Edits to a nanobody against a chemoreceptor zinc-binding domain protein

The target is a chemoreceptor zinc-binding domain-containing protein from Adhaeribacter, possibly one domain of it.

Target sequence: MEFLNHQLKLAVTKHFLFKSKVKSFVYGVDTPLEPILDHRQCNFGIWIKDFGFPLYGHIPAMQELGKVHEEIHDYATYLVNLKKANKDEEAITGLVGLEERADHIIRLLQVIQAKLTA

Starting nanobody, numbered, like the target, sequentially along the chain: QVQLAETGGGLVQPGGARTLSCAASESLSLSFKLGWYRQAPGKPRELVAEIDGSGSTKYGDSLKGRFTISRDNAANTVNLQMNNLAPEDTALYYCNARDIRGIPPTNYWGQGTQVTVSS

Predicted complex (target, then binder):
Amino acid sequence: MEFLNHQLKLAVTKHFLFKSKVKSFVYGVDTPLEPILDHRQCNFGIWIKDFGFPLYGHIPAMQELGKVHEEIHDYATYLVNLKKANKDEEAITGLVGLEERADHIIRLLQVIQAKLTA
Amino acid sequence: QVQLAETGGGLVQPGGARTLSCAASESLSLSFKLGWYRQAPGKPRELVAEIDGSGSTKYGDSLKGRFTISRDNAANTVNLQMNNLAPEDTALYYCNARDIRGIPPTNYWGQGTQVTVSS
């Protein structure tokens, strides 16, 4: 695969790790989330800033990816706040929304990849 | 469905201070990010400040330190304290409530309150 495909594979992996840590926290695992909840400090957010926008910002899906990435961090913070407020069942019920946003990010990465291989 | 009403606008002298208040028509859950935006004539609307359900805040560029957002869940209000006002702060200030559970998030806006800093 080309260097560009490697970067997108790394982005998918970083995104999966983020999602997994949030789910673990919601299920009660003592997981430190604070740096990752800030979309600017998570590894995927850094990739978006340092590589995604400079290289692919002309692709509409990349601009949407930046927006949806911020949205999934806002949503993850909401789930964390529910957990901290002892609303465990609401946080668990809300995990489907985390999955929906994560799936949207994957679809956008696939669109970006398709534009690069065309 | 969520209605927002801004108060506290008006004419202010340079260097002055003012507090804007926004009342929500119903109790807002932890899923709401609350904020203040402003729009000067001929310019796009821009972020002034926002505050999430945890109390975490974000400010527009160069406004932190002069402007402070706070949220009072018991009173159903979000407030913006503005200090050391200058003519460039003249704008229509809007309250925003964003329900982050939506895909995309659902935005509710107030009518806006005018702040005018005399030159």

Structures and binding effects alike are computed here, not measured.

1. What happens if the parent takes G53D, G102L and P105A together? In the binder's CDR2, G53 only grazes the target's N81. In CDR3, G102 makes a backbone hydrogen bond to the target's R101, and P105 rests on the target's E71.

Result: The modelled interaction gets much weaker, and the parent stays. The model no longer settles on a reliable placement, so no new contacts can be read. One possible reason is bulk, since leucine puts a large side chain where glycine had none, but the three edits are not separated.

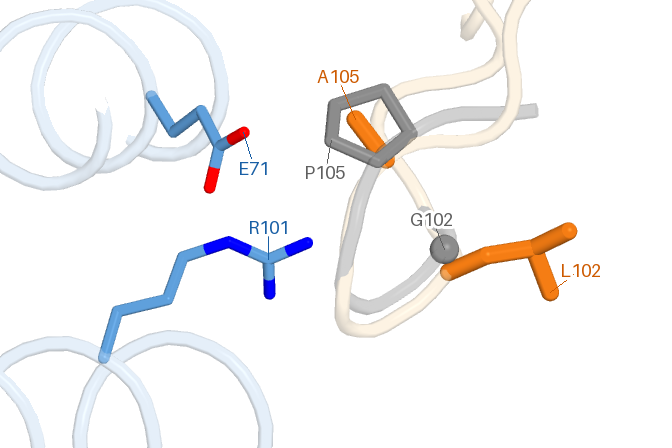
G102L and P105A near the target's E71 and R101, with the old side chains in gray, the new ones in orange and the target's residues in blue. Each close-up shows one of several predicted models, with close polar atoms joined by dashes; the text follows the consensus of the predictions, so the two can differ.

2. Position 53 comes up again, now as G53S, with K58N beside it in CDR2 and I100V in CDR3. K58 has no steady contact with the target. I100 lies against the target's D74, Y75 and Y78 and makes a backbone hydrogen bond to its R101. Do these edits help?

Result: Yes, the trio is expected to enhance affinity, and it becomes the parent. S53 now hydrogen-bonds to the target's N81 and N58 to its R40, while V100 keeps every contact of I100. Small polar side chains probably suit these two polar neighbors, and N58 also removes a positive charge near R40.

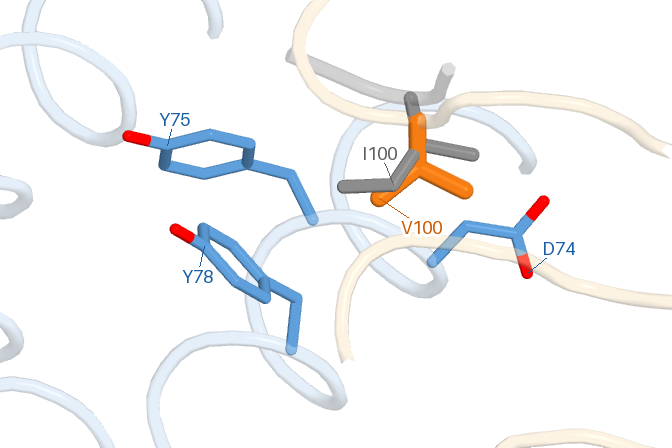
I100V beside the target's D74, Y75 and Y78.

3. How much does the shape of a side chain matter in CDR1? The edits are L30I and S31G, plus S56V in CDR2. L30 nestles against the target's Y78, N81 and L82, S31 touches Y78, and S56 touches nothing steadily.

Result: Very little changes. The variant scores about level with the parent, which is kept. I30 holds all three of the old contacts, G31 has only a faint touch on Y78, and V56 still reaches nothing. Isoleucine and leucine are similar in size and greasiness, which may be why the swap is tolerated.

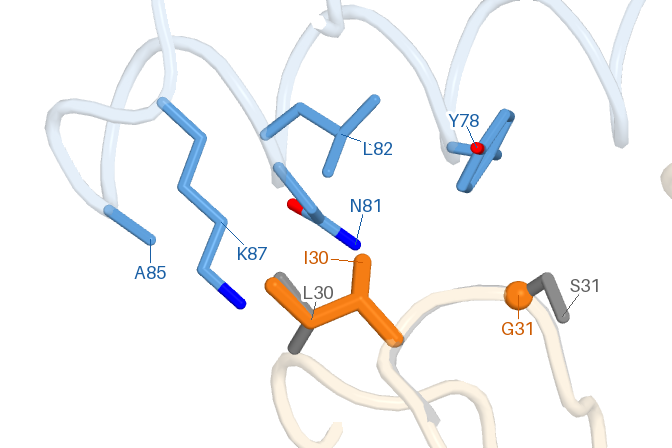
L30I and S31G near the target's Y78, N81, L82, A85 and K87.

4. Can the edges of the interface be trimmed? S31A shortens a CDR1 side chain that touches the target's Y78. Y59D changes a CDR2 residue with no steady contact. I103V trims a CDR3 side chain that sits on the target's R101.

Result: The predicted ranking hardly moves, and the parent stays. A31 still meets Y78, D59 remains out of contact, and V103 has only a slight touch on R101. Valine is smaller than isoleucine and likely covers less of the arginine, apparently at little cost.

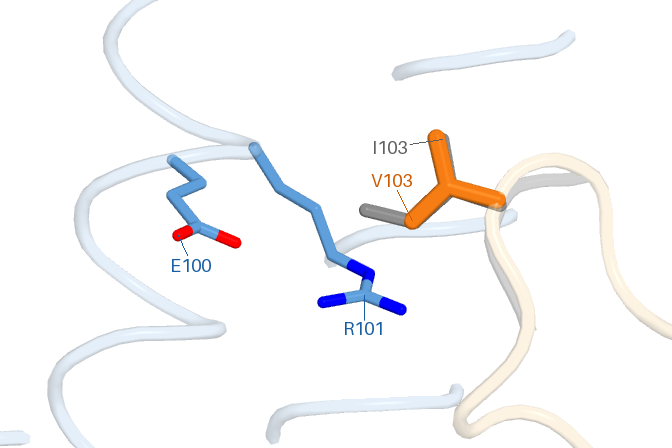
I103V near the target's E100 and R101.

5. What if polar side chains go into both CDR1 and CDR3? S31N replaces the serine touching the target's Y78. V100S replaces the valine resting on D74, Y75 and Y78, whose backbone also bonds to the target's R101.

Result: The variant scores far below the parent, which is retained. The nanobody is modelled in a different position, where N31 has no steady contact and S100 keeps only its backbone bond. Serine lacks valine's greasy surface, which may leave the binder poorly anchored, though S31N could share the blame.

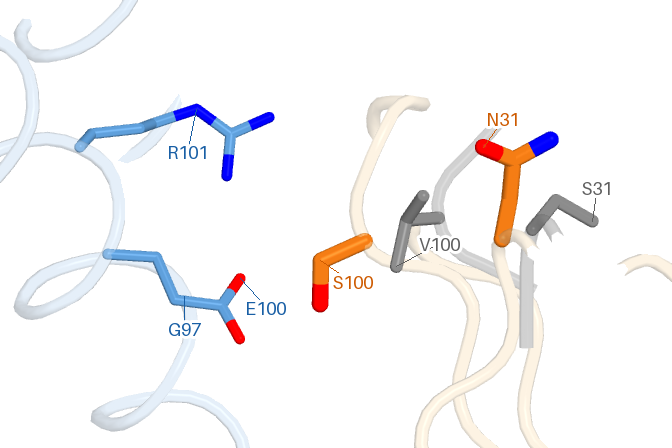
V100S and S31N near the target's G97, E100 and R101, with the old binder laid onto the new pose.

6. L30I and S56V return, this time with D52N. The leucine still lies on the target's Y78, N81 and L82, S56 is idle, and D52, in CDR2, just brushes the target's T77. Does the new partner matter?

Result: This set ranks better than the parent and replaces it. I30 keeps its contacts. The N52 side chain hydrogen-bonds to the backbone of the target's L37, and V56 now sits on L37 and D38. S54 gains contact with L37 and a hydrogen bond to N81, and the backbone of T57 bonds to R40. Asparagine's uncharged amide may suit L37's backbone better than aspartate did. Trial 3 had S31G in place of D52N, so the comparison is suggestive, not clean.

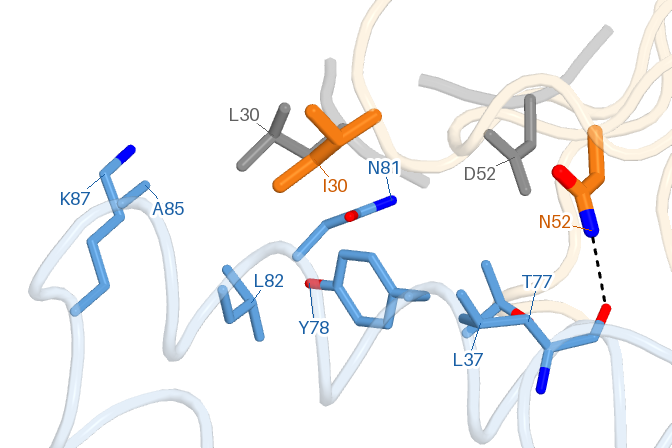
L30I and D52N near the target's L37, T77, Y78, N81, L82, A85 and K87.

7. How exact is the fit in CDR2? S53T adds a methyl group to the side chain that hydrogen-bonds to the target's N81. T57A shortens a residue whose backbone bonds to the target's R40.

Result: The pair is expected to reduce affinity, so the parent stands. T53 bonds to N81 through both side chain and backbone, but A57 is left with only a marginal touch on R40. N52, S54 and V56 all lose their contacts with L37. Threonine's extra bulk may disturb the loop, although T57A could also contribute.

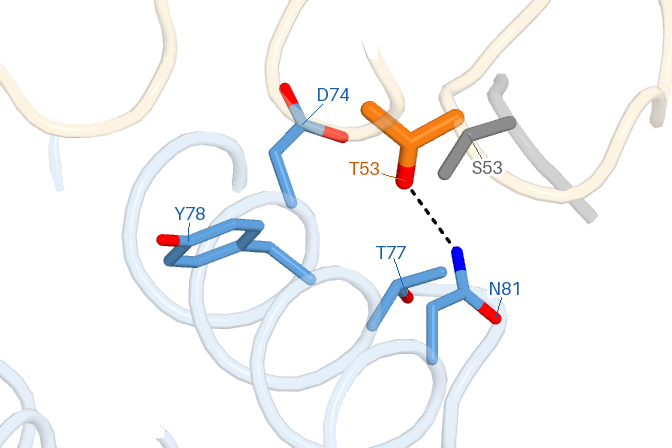
S53T near the target's D74, T77, Y78 and N81.

8. Can a proline be moved within CDR3? G102P adds one where the backbone bonds to the target's R101, and P105S removes one that rests on the target's E71.

Result: The modelled interaction gets weaker, and the parent remains. P102 keeps the backbone bond, S105 has little hold on E71, and the binder's R98 gains a salt bridge with D74. Proline is rigid, so both edits may change the shapes the loop prefers. The contacts alone do not settle it.

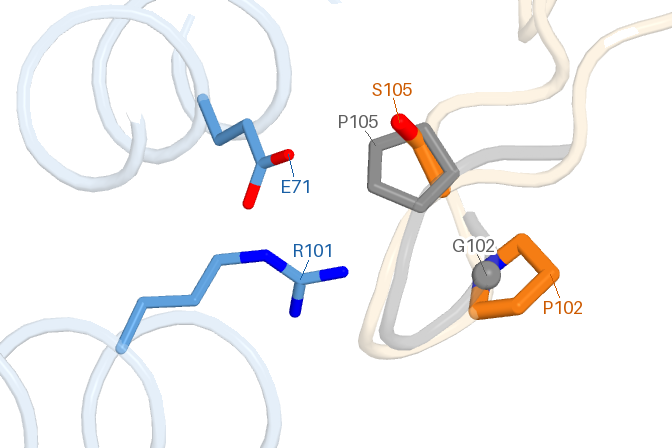
G102P and P105S near the target's E71 and R101.

9. Would larger, greasier side chains grip more? S31Y and S53Y replace serines that touch the target's Y78 and hydrogen-bond to its N81. R101M replaces the binder's own R101, in CDR3, which lies on Y78 and makes a backbone bond to the target's R101.

Result: The variant ranks much worse than the parent, which is kept. The predicted placement is unreliable, so its contacts say nothing. Tyrosine is far bigger than serine, and crowding at one or both sites is a plausible cause.

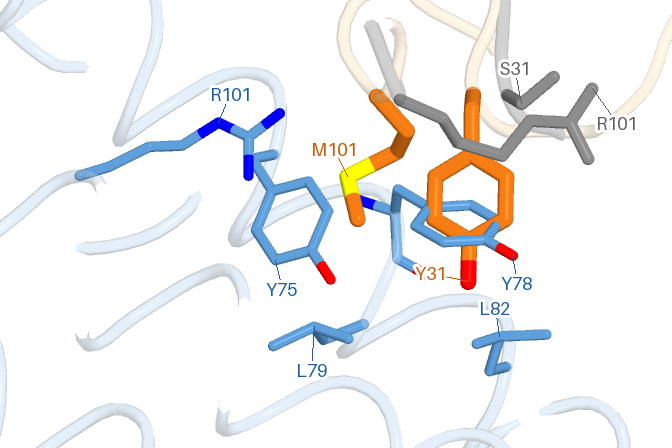
S31Y and R101M near the target's Y75, Y78, L79, L82 and R101, with the variant laid onto the earlier design's pose.

10. Do longer side chains reach more of the target? S54Q extends a CDR2 residue that touches L37 and hydrogen-bonds to N81. T57K alters one whose backbone bonds to R40, and I103Y enlarges the CDR3 residue on the target's R101.

Result: They reach more, yet the variant scores on a par with the parent, which stays. Q54 adds contact with T77 and a hydrogen bond to K84. K57 keeps its backbone bond. Y103 covers E100, R101 and H104 and hydrogen-bonds to H104, while I30 gains a backbone bond to N81. V100, however, loses Y78, which may offset part of the gain.

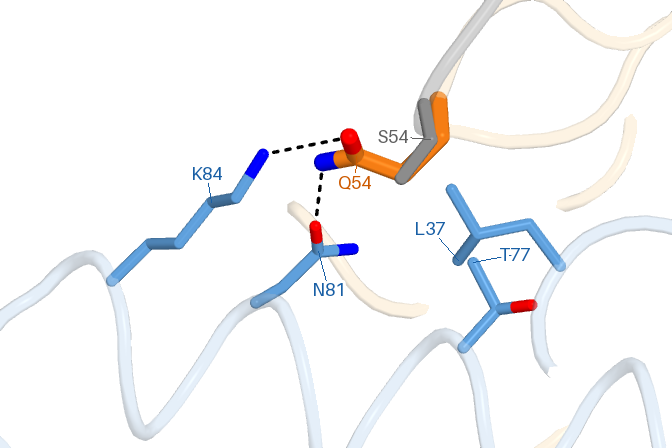
S54Q near the target's L37, T77, N81 and K84.

11. Can greasy contact replace a polar one? S53L removes the serine side chain that hydrogen-bonds to the target's N81. R101M returns, again replacing the binder arginine on Y78.

Result: The modelled interaction gets weaker, and the parent holds. L53 touches T77 and bonds to N81 only through its backbone, while M101 keeps both of the arginine's contacts. I103 gains E100, but S54 loses L37 and N81, and V56 loses L37. Leucine's side chain cannot hydrogen-bond to N81, which probably counts against it.

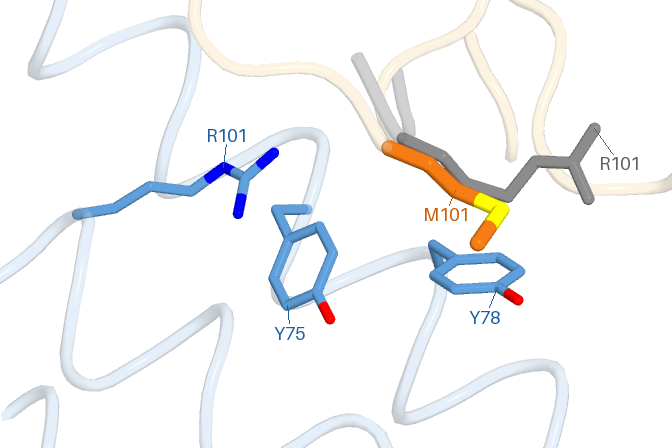
R101M near the target's Y75, Y78 and R101.

12. What if two earlier edits are reversed and S53 is cut back? I30L and V100I restore the starting residues, while S53A removes the hydroxyl that bonds to the target's N81. I30 rests on Y78, N81 and L82, and V100 on D74 and Y78, with a backbone bond to the target's R101.

Result: The variant falls below the parent, which stays. L30 keeps its contacts and I100 adds Y75, but A53 scarcely meets N81. N52 and S54 lose L37, and V56 loses D38. The missing hydroxyl is a likely factor, though the three edits came together.

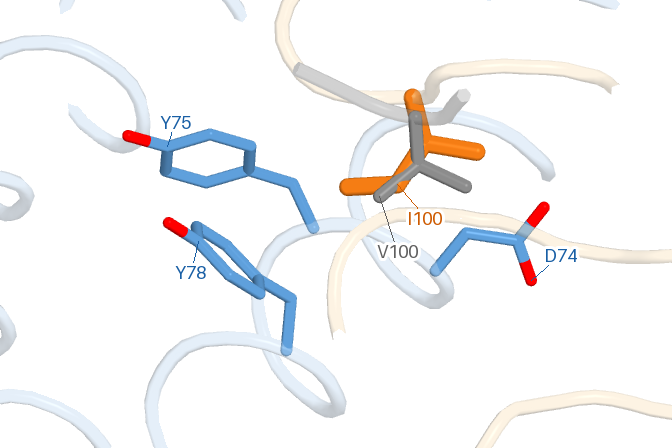
V100I near the target's D74, Y75 and Y78.

13. How does CDR2 take a change of charge? S54K adds a positive charge where serine meets L37 and N81. N58D adds a negative one where asparagine hydrogen-bonds to the target's R40 and lies against it. G102L returns at the CDR3 backbone bond to the target's R101.

Result: Affinity is expected to drop sharply, and the parent is unchanged. The model again finds no dependable placement. G102L was also present in trial 1, which makes leucine's bulk a suspect, but each time it had company.

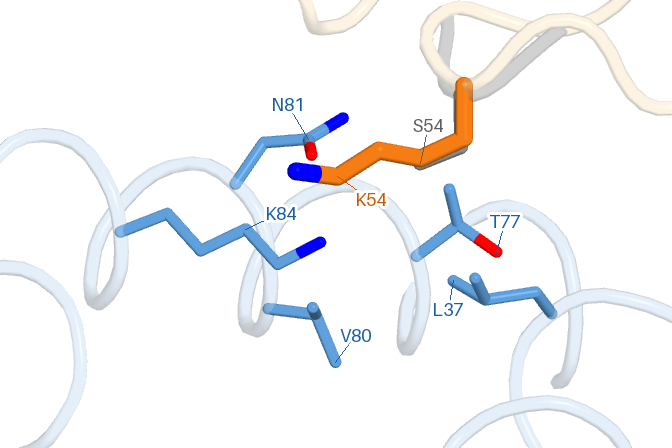
S54K near the target's L37, T77, V80, N81 and K84, with the variant laid onto the earlier design's pose.

14. Can a new salt bridge pay for a lost hydrogen bond? N52G deletes the side chain that bonds to L37's backbone. V56R replaces a valine lying on L37 and D38, and V100I enlarges the residue on D74 and Y78.

Result: Apparently not here, as the variant ranks far worse and the parent stays. R56 does form a salt bridge with D38, and I100 adds Y75. But G52 touches nothing steadily, and S54 loses both L37 and N81. Glycine has no side chain to offer L37, a probable part of the loss.

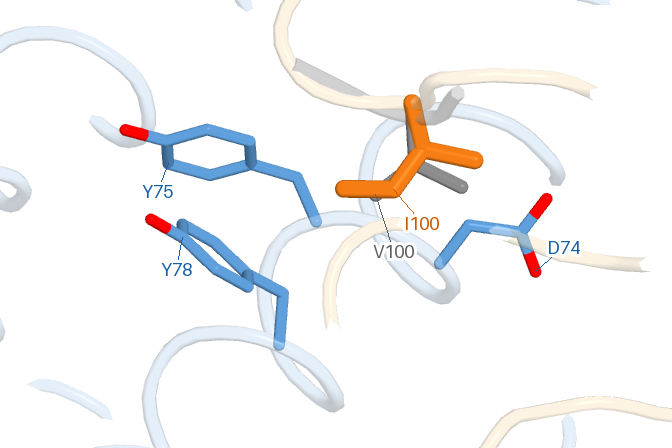
V100I near the target's D74, Y75 and Y78.

15. S31G and P105S have each appeared before, with other partners. What do they do together? S31 touches the target's Y78, and P105 rests on its E71.

Result: The pair scores below the parent, which is retained. G31 has only a weak touch on Y78, while S105 stays on E71. R98 gains a salt bridge with E70, and I103 gains E100. Yet N52, S54 and V56 all lose L37, and the contacts do not explain why edits in CDR1 and CDR3 should unsettle CDR2.

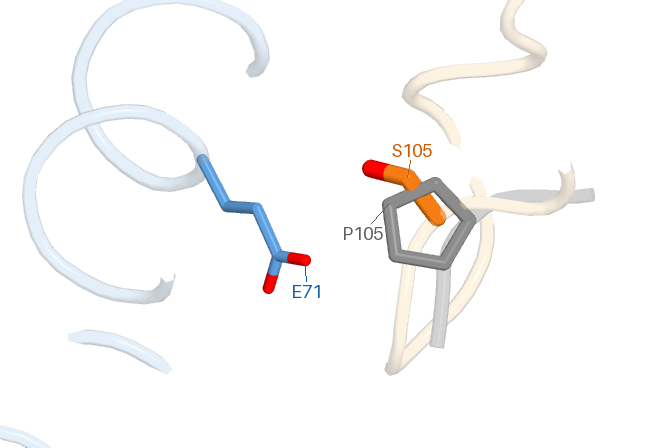
P105S near the target's E71.

16. If charge is kept, is the binder's R101 replaceable? R101K tests this where the arginine lies on Y78 and its backbone bonds to the target's R101. G102V comes with it, at the neighboring backbone bond.

Result: The pair is predicted to bind less well, so the parent stays. K101 and V102 keep all the direct contacts, but V100 loses Y78. Valine's bulk at 102 may nudge the loop, though R101K is not ruled out.

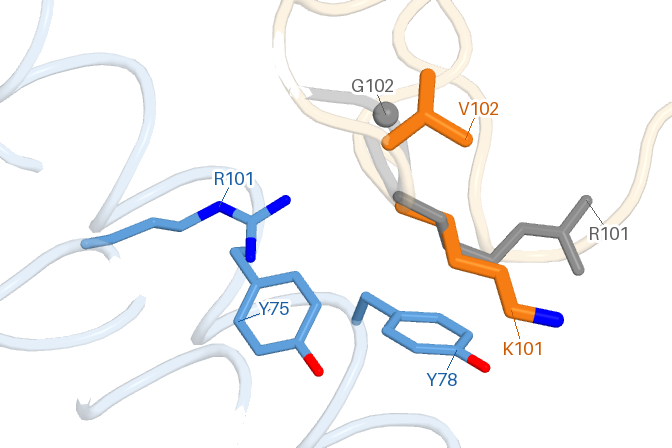
R101K and G102V near the target's Y75, Y78 and R101.

17. Can residues that touch nothing matter? L28T and S29A both lie in CDR1, and neither old residue has a steady contact with the target.

Result: It seems they can, for the pair scores above the parent and takes its place. T28 and A29 still touch nothing. S53 adds a backbone bond to N81, while I30 gives up N81. These small shifts do not explain the gain.

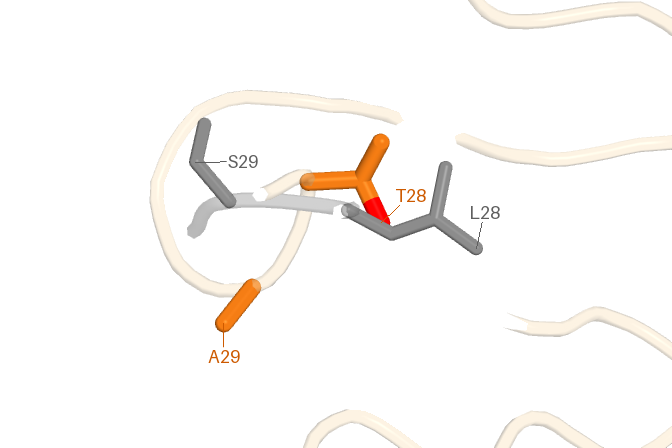
S29A and L28T, with no target residue close enough to be drawn.

18. How far can CDR2 be rebuilt? N52R replaces the side chain bonded to L37's backbone. S53D replaces the serine bonded to N81 by side chain and backbone, and N58S shortens the asparagine on R40.

Result: The modelled interaction becomes far weaker, and the parent stays. R52 forms a salt bridge with D74, K33 gains one with E70, and I30 reaches K87. D53 and S58 each keep a hydrogen bond. But S54 loses L37 and N81, and V56 loses L37. Arginine is much larger than asparagine and may push the loop out of place.

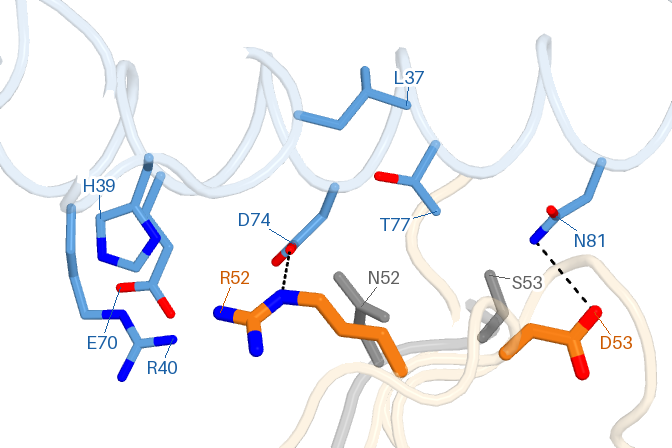
N52R and S53D near the target's L37, H39, R40, E70, D74, T77 and N81.

19. Last, three positions go back to their starting residues: I30L, N58K and V100I. I30 lies on Y78 and L82, N58 hydrogen-bonds to R40 and rests on it, and V100 sits on D74 and Y78.

Result: The reversal ranks far worse, leaving the parent in place. L30 meets only N81, K58 swaps R40 for a salt bridge with E70, and I100 adds Y75. S53 loses its backbone bond to N81. Lysine and R40 carry the same charge, which may help explain the lost contact.

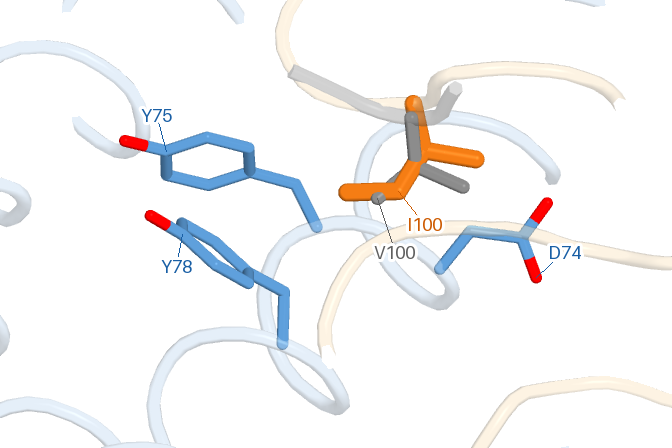
V100I near the target's D74, Y75 and Y78.

The best design overall is therefore the parent set in trial 17, which is predicted to rank far above the start.

Final sequence: QVQLAETGGGLVQPGGARTLSCAASESTAISFKLGWYRQAPGKPRELVAEINSSGVTNYGDSLKGRFTISRDNAANTVNLQMNNLAPEDTALYYCNARDVRGIPPTNYWGQGTQVTVSS

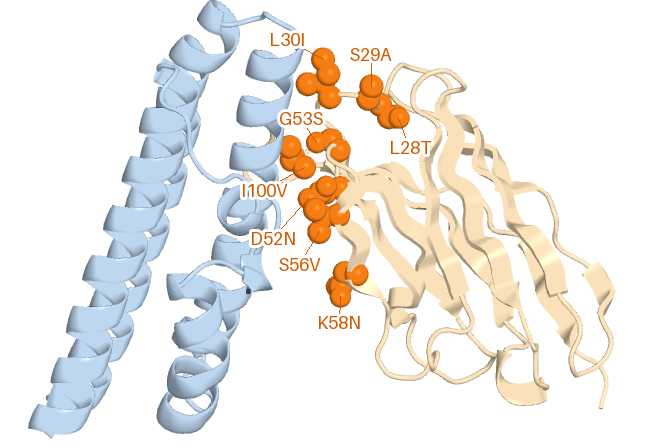
The whole final complex, with the target in pale blue, the binder in pale orange and the side chains that differ from the start as orange spheres.

What does this target want from a binder? The predictions favor a CDR2 loop of small, mostly uncharged side chains. Position 52 wants asparagine for L37's backbone, and both glycine and arginine there came with large losses. Position 53 wants serine for N81: threonine, alanine, leucine, tyrosine and aspartate all sat in weaker variants, always with partners. Position 58 favors asparagine against R40, and valine at 56 covers L37 and D38. Position 54 seems to accept glutamine, while lysine appeared only in a failed set.

In CDR1, a greasy residue at 30 suits Y78 and L82, and 31 should stay small. K33 pairs with D74 throughout the parents and was never edited, so its importance is untested. The same holds for E50, whose negative charge lies near the target's E70.

In CDR3, valine at 100 gives D74 and Y78 a greasy partner, and isoleucine's extra contact with Y75 never came with a gain. Glycine at 102 is the safest choice, since leucine, proline and valine all came with losses. Arginine at 101 and proline at 105 are also best kept, with less certainty, while 103 tolerates valine or tyrosine. Above all, the predictions warn against counting contacts: several variants gained a salt bridge and still ranked worse, often as CDR2 lost its hold on L37.